Target, a bacterial phosphoenolpyruvate--glycerone phosphotransferase: MSNVGIVIVSHSADVARGTADMVRQMVGDEVPLAFCGGDPSGGLGTSVETIMQAIDAAWSDSGIAILVDLGGAETNSEMAIEMQPAERRGRIVICNAPVVEGAVMAATEASGGGSLDDVKRTAEELSPG

Starting nanobody, 121 residues: EVQLVESGGGLVQPGRSLTLSCAASGFTFSDSIMTWYRQAPGKQRELVAFISRRGTNYADSVKGRFTISRDNAKNSIYLQMNSLRPEDTALYYCAANVRERGGGIEVVEYWGQGTQVTVSS

The predicted pose of the binder on its target:
Amino acid sequence: MSNVGIVIVSHSADVARGTADMVRQMVGDEVPLAFCGGDPSGGLGTSVETIMQAIDAAWSDSGIAILVDLGGAETNSEMAIEMQPAERRGRIVICNAPVVEGAVMAATEASGGGSLDDVKRTAEELSPG
Amino acid sequence: EVQLVESGGGLVQPGRSLTLSCAASGFTFSDSIMTWYRQAPGKQRELVAFISRRGTNYADSVKGRFTISRDNAKNSIYLQMNSLRPEDTALYYCAANVRERGGGIEVVEYWGQGTQVTVSS
């Protein structure tokens, strides 16, 4: 049984990779992790098909938390979820959090065995005291 | 090095059929999502069909007329286009969404150069 998986979606390939590298350094291989970045030469965000492949790559029976950086990528992430089999749809959430900090917080919670709800809540708690 | 090479485009009359091919190399083909897109001059690129391990999906405009298929032994996908219409005229692109290894799994989308389909009397 794997921990909650993390999917990082950014219009910038460098942001996606850098965020994933930081997450991997912090939590190692304990958290399933996939990332994708858009092609800046095309001016488009990450496609629905790319996000679908990332969900499959990081899939966990404990679910998937998605961190996205821009509204276009969020819309495509929602569509990718809708394309999933019905049994998966309830196990995938998009976290309303900045992509870099949110991914770090989500991965930290996931590495401790947190549930999908815990992972989403932790990622979205971005008002430090 | 990832390569995608489309072929099979051409000029055809309305109502006729055409089969496009896309030969792939440089990645683990069976794990990828393979997609046909098309773009007419002055228009936005649009999805035509994709195929994954779980099945196929088609744009509404081509359902019932086009069939995407996959041959893992030949690292190829095909697009069988029946009952062609002038509005199917476009540059058709093959794309692959590939899992690349690393500390986290990167998913990268690769594109071919395209093959032209022209449907005209």
């Amino acid at each position: 049984m794997s921990n909650v998986g993390i999917v990082i979606v950014s219009h910038s390939a460098d942001v996606a990779r850098g965020t994933a590298d930081m997450v991997r350094q912090m939590v190692g291989d304990e958290v399933p992790l996939a990332f994708c970045g858009g092609d800046p030469s095309g001016g488009l965000g990450t496609s629905v098909e790319t996000i679908m492949q990332a969900i499959d790559a990081a899939w966990s029976d404990s679910g998937i938390a998605i961190l996205v950086d821009l509204g276009g990528a969020e819309t495509n992430s929602e569509m990718a979820i809708e394309m999933q089999p019905a049994e998966r749809r309830g196990r995938i959430v998009i976290c309303n959090a900045p992509v870099v900090e949110g991914a770090v917080m989500a991965a930290t919670e996931a590495s401790g065995g947190g549930s999908l709800d815990d992972v989403k809540r932790t990622a979205e708690e971005l008002s430090p005291g | 090095e990832v390569q995608l090479v489309e072929s099979g485009g051409g000029l055809v009359q309305p109502g006729r059929s055409l089969t496009l091919s896309c030969a792939a190399s440089g990645f683990t083909f069976s794990d990828s999502i393979m997609t046909w897109y098309r773009q007419a001059p002055g228009k936005q690129r649009e999805l035509v069909a994709f195929i994954s391990r779980r099945g196929t999906n088609y744009a509404d405009s081509v359902k019932g007329r086009f069939t995407i298929s996959r041959d893992n032994a030949k690292n190829s996908i095909y697009l069988q286009m029946n009952s062609l219409r002038p509005e199917d005229t476009a540059l058709y692109y093959c794309a692959a969404n590939v899992r690349e290894r690393g500390g986290g799994i990167e998913v990268v989308e690769y594109w071919g150069q395209g093959t032209q389909v022209t449907v005209s009397s």

The site centers on a target helix carrying Glu49, Thr50, Met52, Gln53, Ala54 and Ala57. On one side lie the Leu33 to Cys36 strand and a helix bearing Arg17 and Arg24; on the other lies Met83. The nanobody's CDR3 pairs backbone to backbone with the strand and covers part of the central helix. CDR1 meets that helix too, while CDR2 reaches Met83.

Numbering is sequential along each chain, with no antibody scheme. All structures and binding changes here are computed predictions, not measurements. Each round makes one swap in the template, the best nanobody so far.

## Round 1: I105V

The likely effect of I105V is that predicted binding gets neither stronger nor weaker. In CDR3, Ile105 rests against target Ala34 and Ala57, and its backbone hydrogen-bonds to those of Leu33 and Phe35. Valine keeps all of this except the Leu33 bond, so a slightly smaller branched hydrophobe seems adequate. The template keeps Ile105.

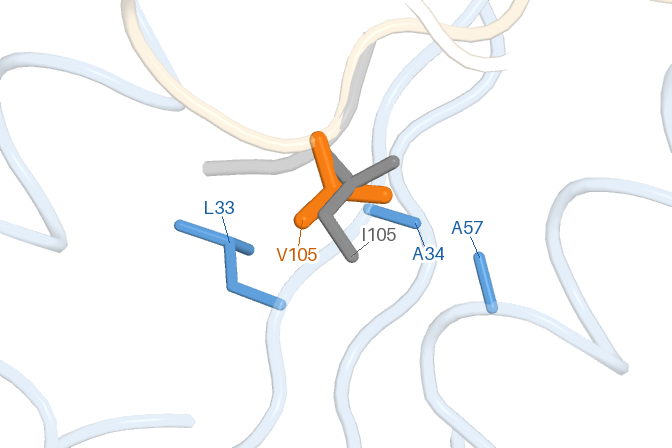
I105V by target Leu33, Ala34 and Ala57, with the old side chain gray, the new one orange and target residues blue. Only one of the repeated predictions is pictured each time, with dashes for its possible hydrogen bonds; the text goes by what most predictions agree on, which may be fewer bonds.

## Round 2: V107T

Variant V107T gives a large loss of predicted affinity. Val107 of CDR3 pairs with the backbone of target Phe35 and nestles against Thr50, Gln53 and Ala54. With threonine, the nanobody cannot be placed reliably. The two side chains have nearly the same shape, which suggests that the cost lies in burying a hydroxyl where a methyl group sat.

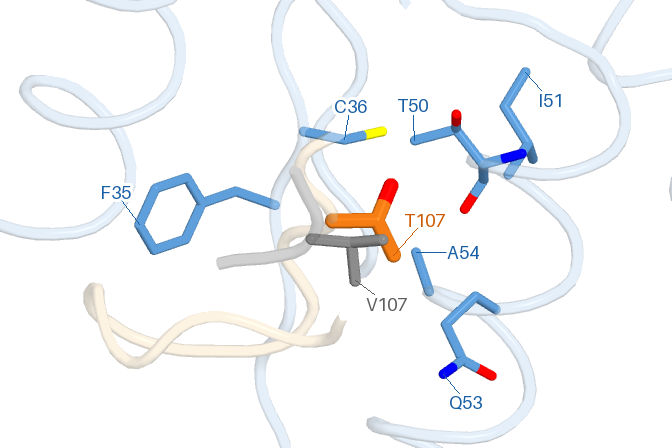
V107T laid onto the template's pose, near target Phe35, Thr50, Gln53 and Ala54.

## Round 3: V107F

In mutant V107F, modelled target binding is sharply diminished. Valine's fit between the target's strand and central helix gives way to an uncertain binding mode. Phenylalanine is hydrophobic too, but its ring is probably too large for the space by target Thr50 and Ala54.

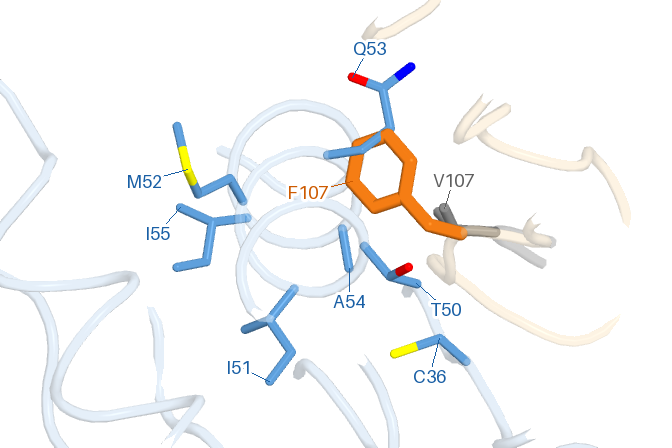
V107F superimposed on the template's pose, with target Cys36, Thr50, Gln53 and Ala54.

## Round 4: S32Y

S32Y is a predicted loss for binding. Ser32 in CDR1 only grazes target Gln53, and the tyrosine variant yields no dependable complex to inspect. One possibility is that the ring disturbs the loop, where neighboring Asp31 and Ile33 both engage the target.

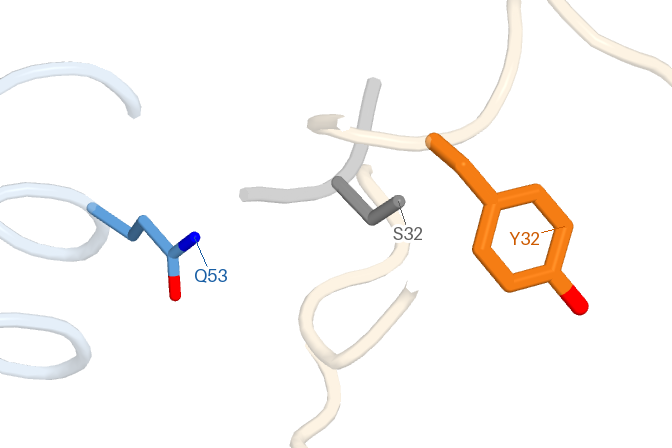
S32Y beside target Gln53.

## Round 5: I33K

The thing to know about I33K is that it greatly weakens the computed interaction with the target. Ile33 of CDR1 lies against target Met52 and Gln53, whereas the lysine variant finds no convincing placement. A charged, flexible side chain probably suits this packing role poorly, even with target Glu49 nearby.

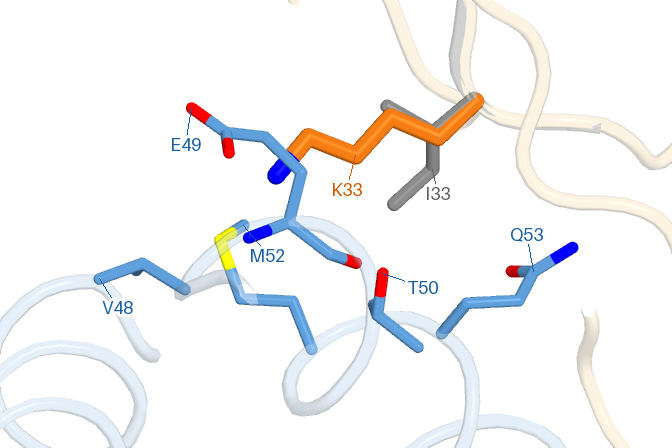
I33K laid onto the template's pose, near target Glu49, Met52 and Gln53.

## Round 6: V107A

If I had to sum up the prediction for V107A, it'd be much worse. The complex is too uncertain to read, but alanine presumably leaves a gap where valine meets target Thr50, Gln53 and Ala54. Together with threonine and phenylalanine, this points to a position sensitive to both size and polarity.

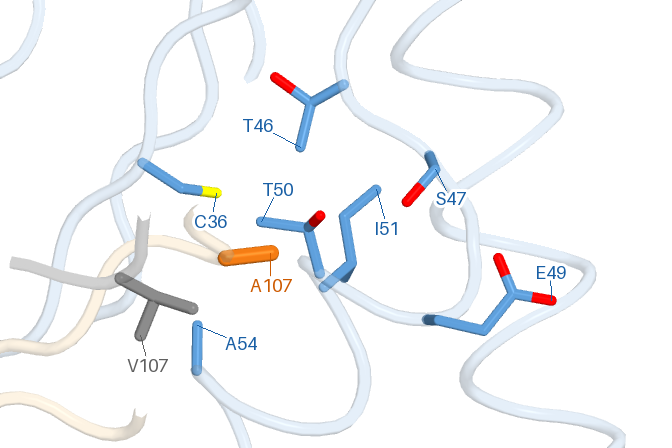
V107A set on the template's pose, with target Cys36, Thr50, Ile51 and Ala54.

## Round 7: N97T

The likely effect of N97T is that predicted binding gets weaker. Asn97 in CDR3 touches target Glu49, Thr50 and Gln53, with a hydrogen bond to Thr50 and a backbone hydrogen bond to Gln53. The variant has no trustworthy pose. Threonine's shorter reach may put the Thr50 bond out of range. The template is still the starting sequence.

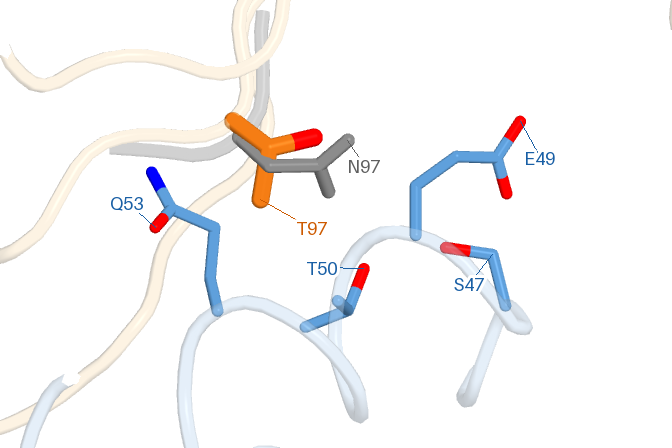
N97T among target Ser47, Glu49, Thr50 and Gln53.

## Round 8: N57Y

N57Y is a predicted gain for binding. This CDR2 position leans on target Met83 both before and after the swap. Tyrosine offers a broader surface than asparagine, and aromatic rings pair well with methionine sulfur, which may explain the gain. Framework Leu47 loses its contact with target Glu49 along the way. Tyr57 enters the template.

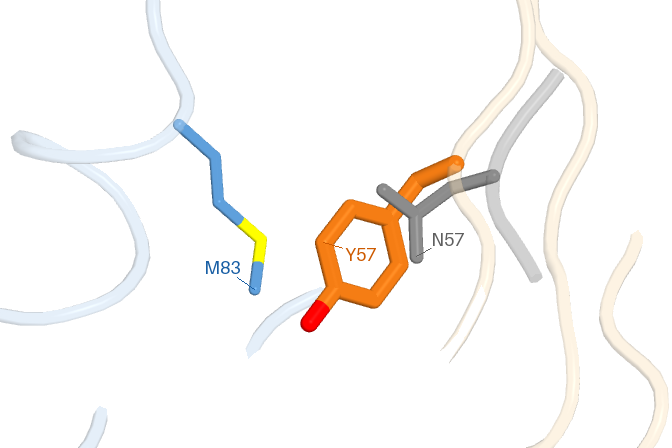
N57Y next to target Met83.

## Round 9: R101E

The thing to know about R101E is that it strengthens the modelled interaction. Neither arginine nor glutamate makes a lasting target contact from this CDR3 position, so direct contacts don't explain the result. Elsewhere, binder Ile33 gains a backbone hydrogen bond to target Gln53. The charge reversal might ease long-range repulsion from target Arg17 or shift the loop. Glu101 joins Tyr57 in the template.

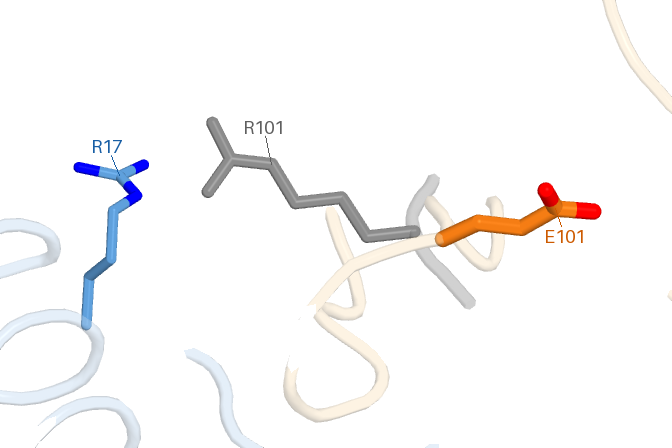
R101E shown with target Arg17.

## Round 10: V107M

Summed up briefly, the prediction for V107M is far worse. Valine's contacts with target Phe35, Thr50, Gln53 and Ala54 again give way to an unresolved complex. Methionine is nonpolar and flexible, but it is longer and unbranched, so valine's compact shape appears to matter.

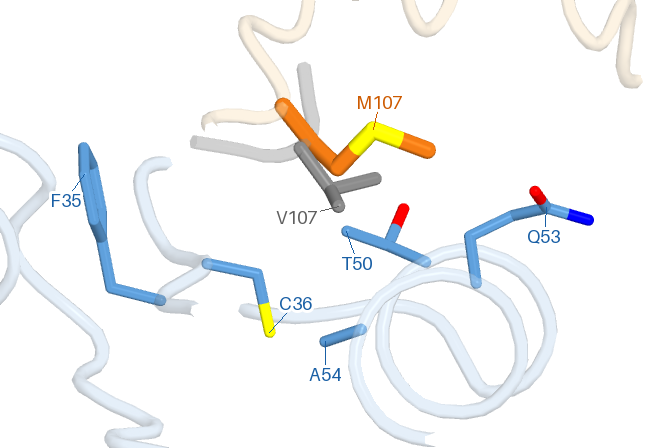
V107M amid target Phe35, Thr50, Gln53 and Ala54.

## Round 11: Y57L

The likely effect of Y57L is that computed binding gets much weaker. Leucine still touches target Met83, as both tyrosine and asparagine do, so the mere presence of that contact cannot account for the drop. I infer that tyrosine's flat ring or longer reach matters more than hydrophobicity alone. Tyr57 stays.

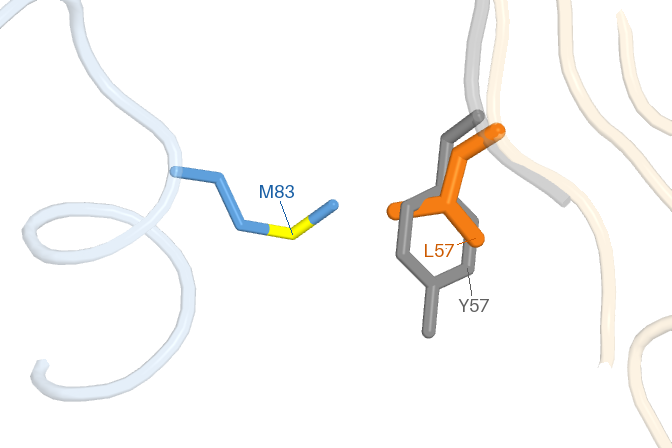
Y57L beside target Met83.

## Round 12: N97Q

Variant N97Q brings a loss of predicted affinity. Glutamine keeps the packing against target Thr50 and Gln53 and the backbone bond to Gln53, and both it and binder Leu47 pick up contact with target Glu49. However, the hydrogen bond to Thr50 disappears, as does binder Ile33's backbone bond to Gln53. The extra methylene probably carries the amide out of bonding position.

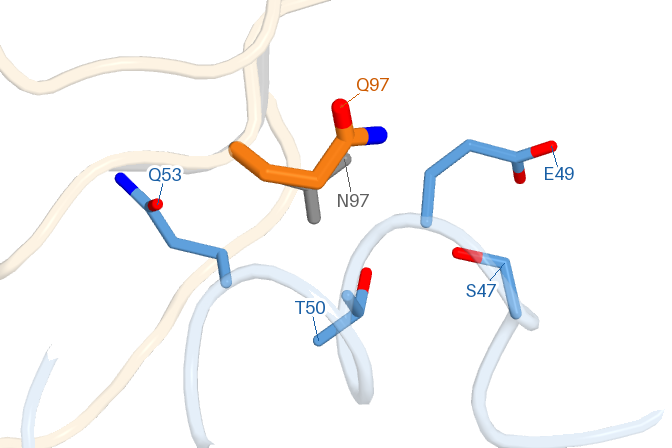
N97Q with target Ser47, Glu49, Thr50 and Gln53.

## Round 13: E106D

In mutant E106D, expected target binding is greatly diminished. Glu106 of CDR3 forms a salt bridge with target Arg17 and lies against Phe35, and aspartate does both too. The only contact lost is binder Ile33's backbone bond to target Gln53, which hardly explains so large a drop. Perhaps the shorter side chain strains the loop to reach Arg17.

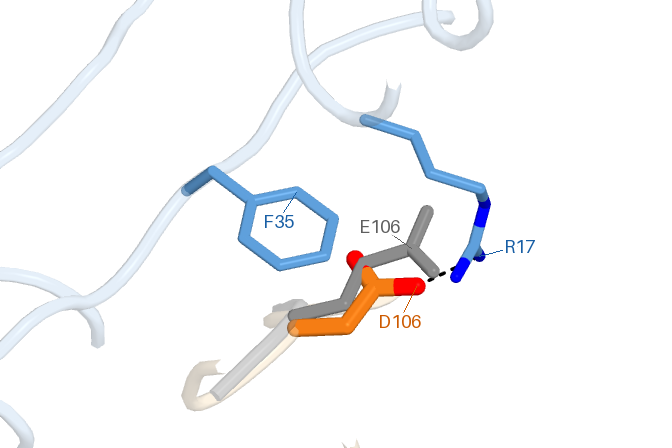
E106D by target Arg17 and Phe35.

## Round 14: N97Y

N97Y is a heavy predicted loss for binding. With tyrosine replacing the asparagine that bonds to target Thr50 and Gln53, no credible arrangement emerges. The ring probably crowds the central helix as well as giving up the Thr50 bond, which would fit its faring worse than threonine or glutamine.

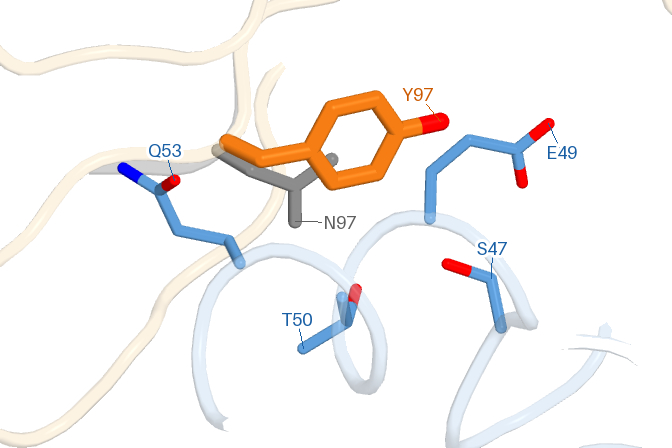
N97Y near target Ser47, Glu49, Thr50 and Gln53.

## Round 15: G103P

The thing to know about G103P is that it strengthens the predicted interaction. Gly103 in CDR3 offers just a backbone hydrogen bond to target Arg24. Proline gives that up and settles against target Arg17, Ala20, Asp21 and Phe35. The added packing likely outweighs the lost bond, and the ring may also stiffen the loop. Pro103 is carried into the template.

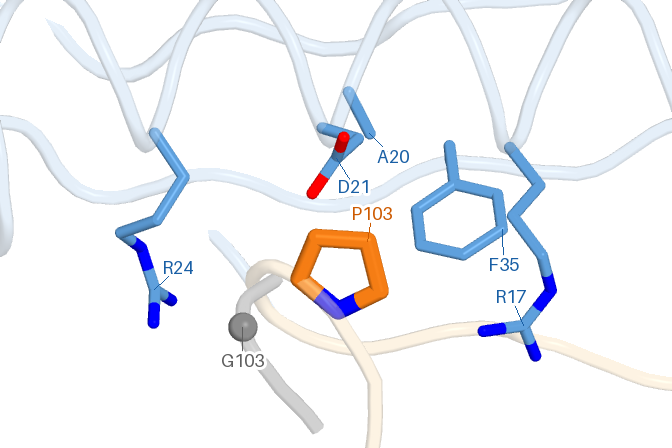
G103P among target Arg17, Ala20, Asp21, Arg24 and Phe35.

## Round 16: T35R

If I had to sum up the modelled effect of T35R, it'd be much worse. Thr35 of CDR1 only brushes target Glu49. Arginine packs against it, forms a salt bridge with it and hydrogen-bonds to target Ser47, while binder Glu109 no longer sits near the like charge of Glu49.

Against these attractive changes, Glu109 loses its own bond to Ser47, and binder Ile33 loses its backbone bond to target Gln53. The bulky arginine may displace its neighbors at a cost the salt bridge cannot repay. The template keeps Thr35.

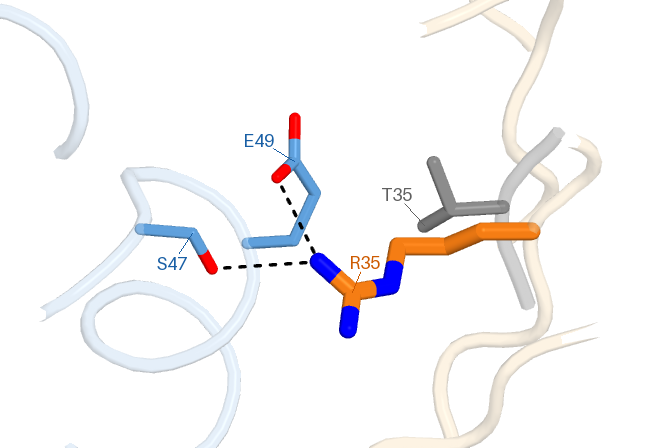
T35R beside target Ser47 and Glu49.

## The best design

The best design carries N57Y, R101E and G103P. Its predicted binding is far better than that of the starting nanobody, and its interface is modelled with confidence.

Final sequence: EVQLVESGGGLVQPGRSLTLSCAASGFTFSDSIMTWYRQAPGKQRELVAFISRRGTYYADSVKGRFTISRDNAKNSIYLQMNSLRPEDTALYYCAANVREEGPGIEVVEYWGQGTQVTVSS

Beyond the swapped positions, this complex shows salt bridges absent at the start, from binder Arg45 to target Asp39 and from binder Arg54 to target Asp56. Neither can be assigned to a single swap.

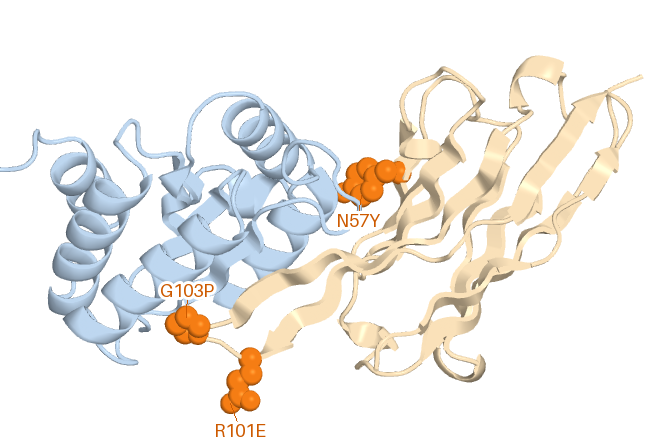
The whole final complex, with the target pale blue, the binder pale orange and the side chains changed from the start as orange spheres.

## What this target wants

The predictions favor a CDR3 that pairs with the target's Leu33 and Phe35 backbone through binder positions 105 and 107. Position 105 accepts isoleucine or valine, while 107 strongly prefers valine to the smaller, larger and more polar residues tried. Polar partners appear to need the proper length: asparagine at 97 for target Thr50, and glutamate at 106 for target Arg17.

Around this core, the favored binder has hydrophobic Ile33 against target Met52, aromatic Tyr57 against target Met83, and Pro103 against the patch around target Ala20 and Phe35. Glutamate is preferred to arginine at binder position 101, despite making no steady contact.

In the binder, the predictions argue against lysine at 33, leucine at 57, and bulky replacements at 32, 35, 97 and 107. They also caution against judging a swap by its salt bridge alone, since keeping or adding one can accompany a large loss of predicted affinity.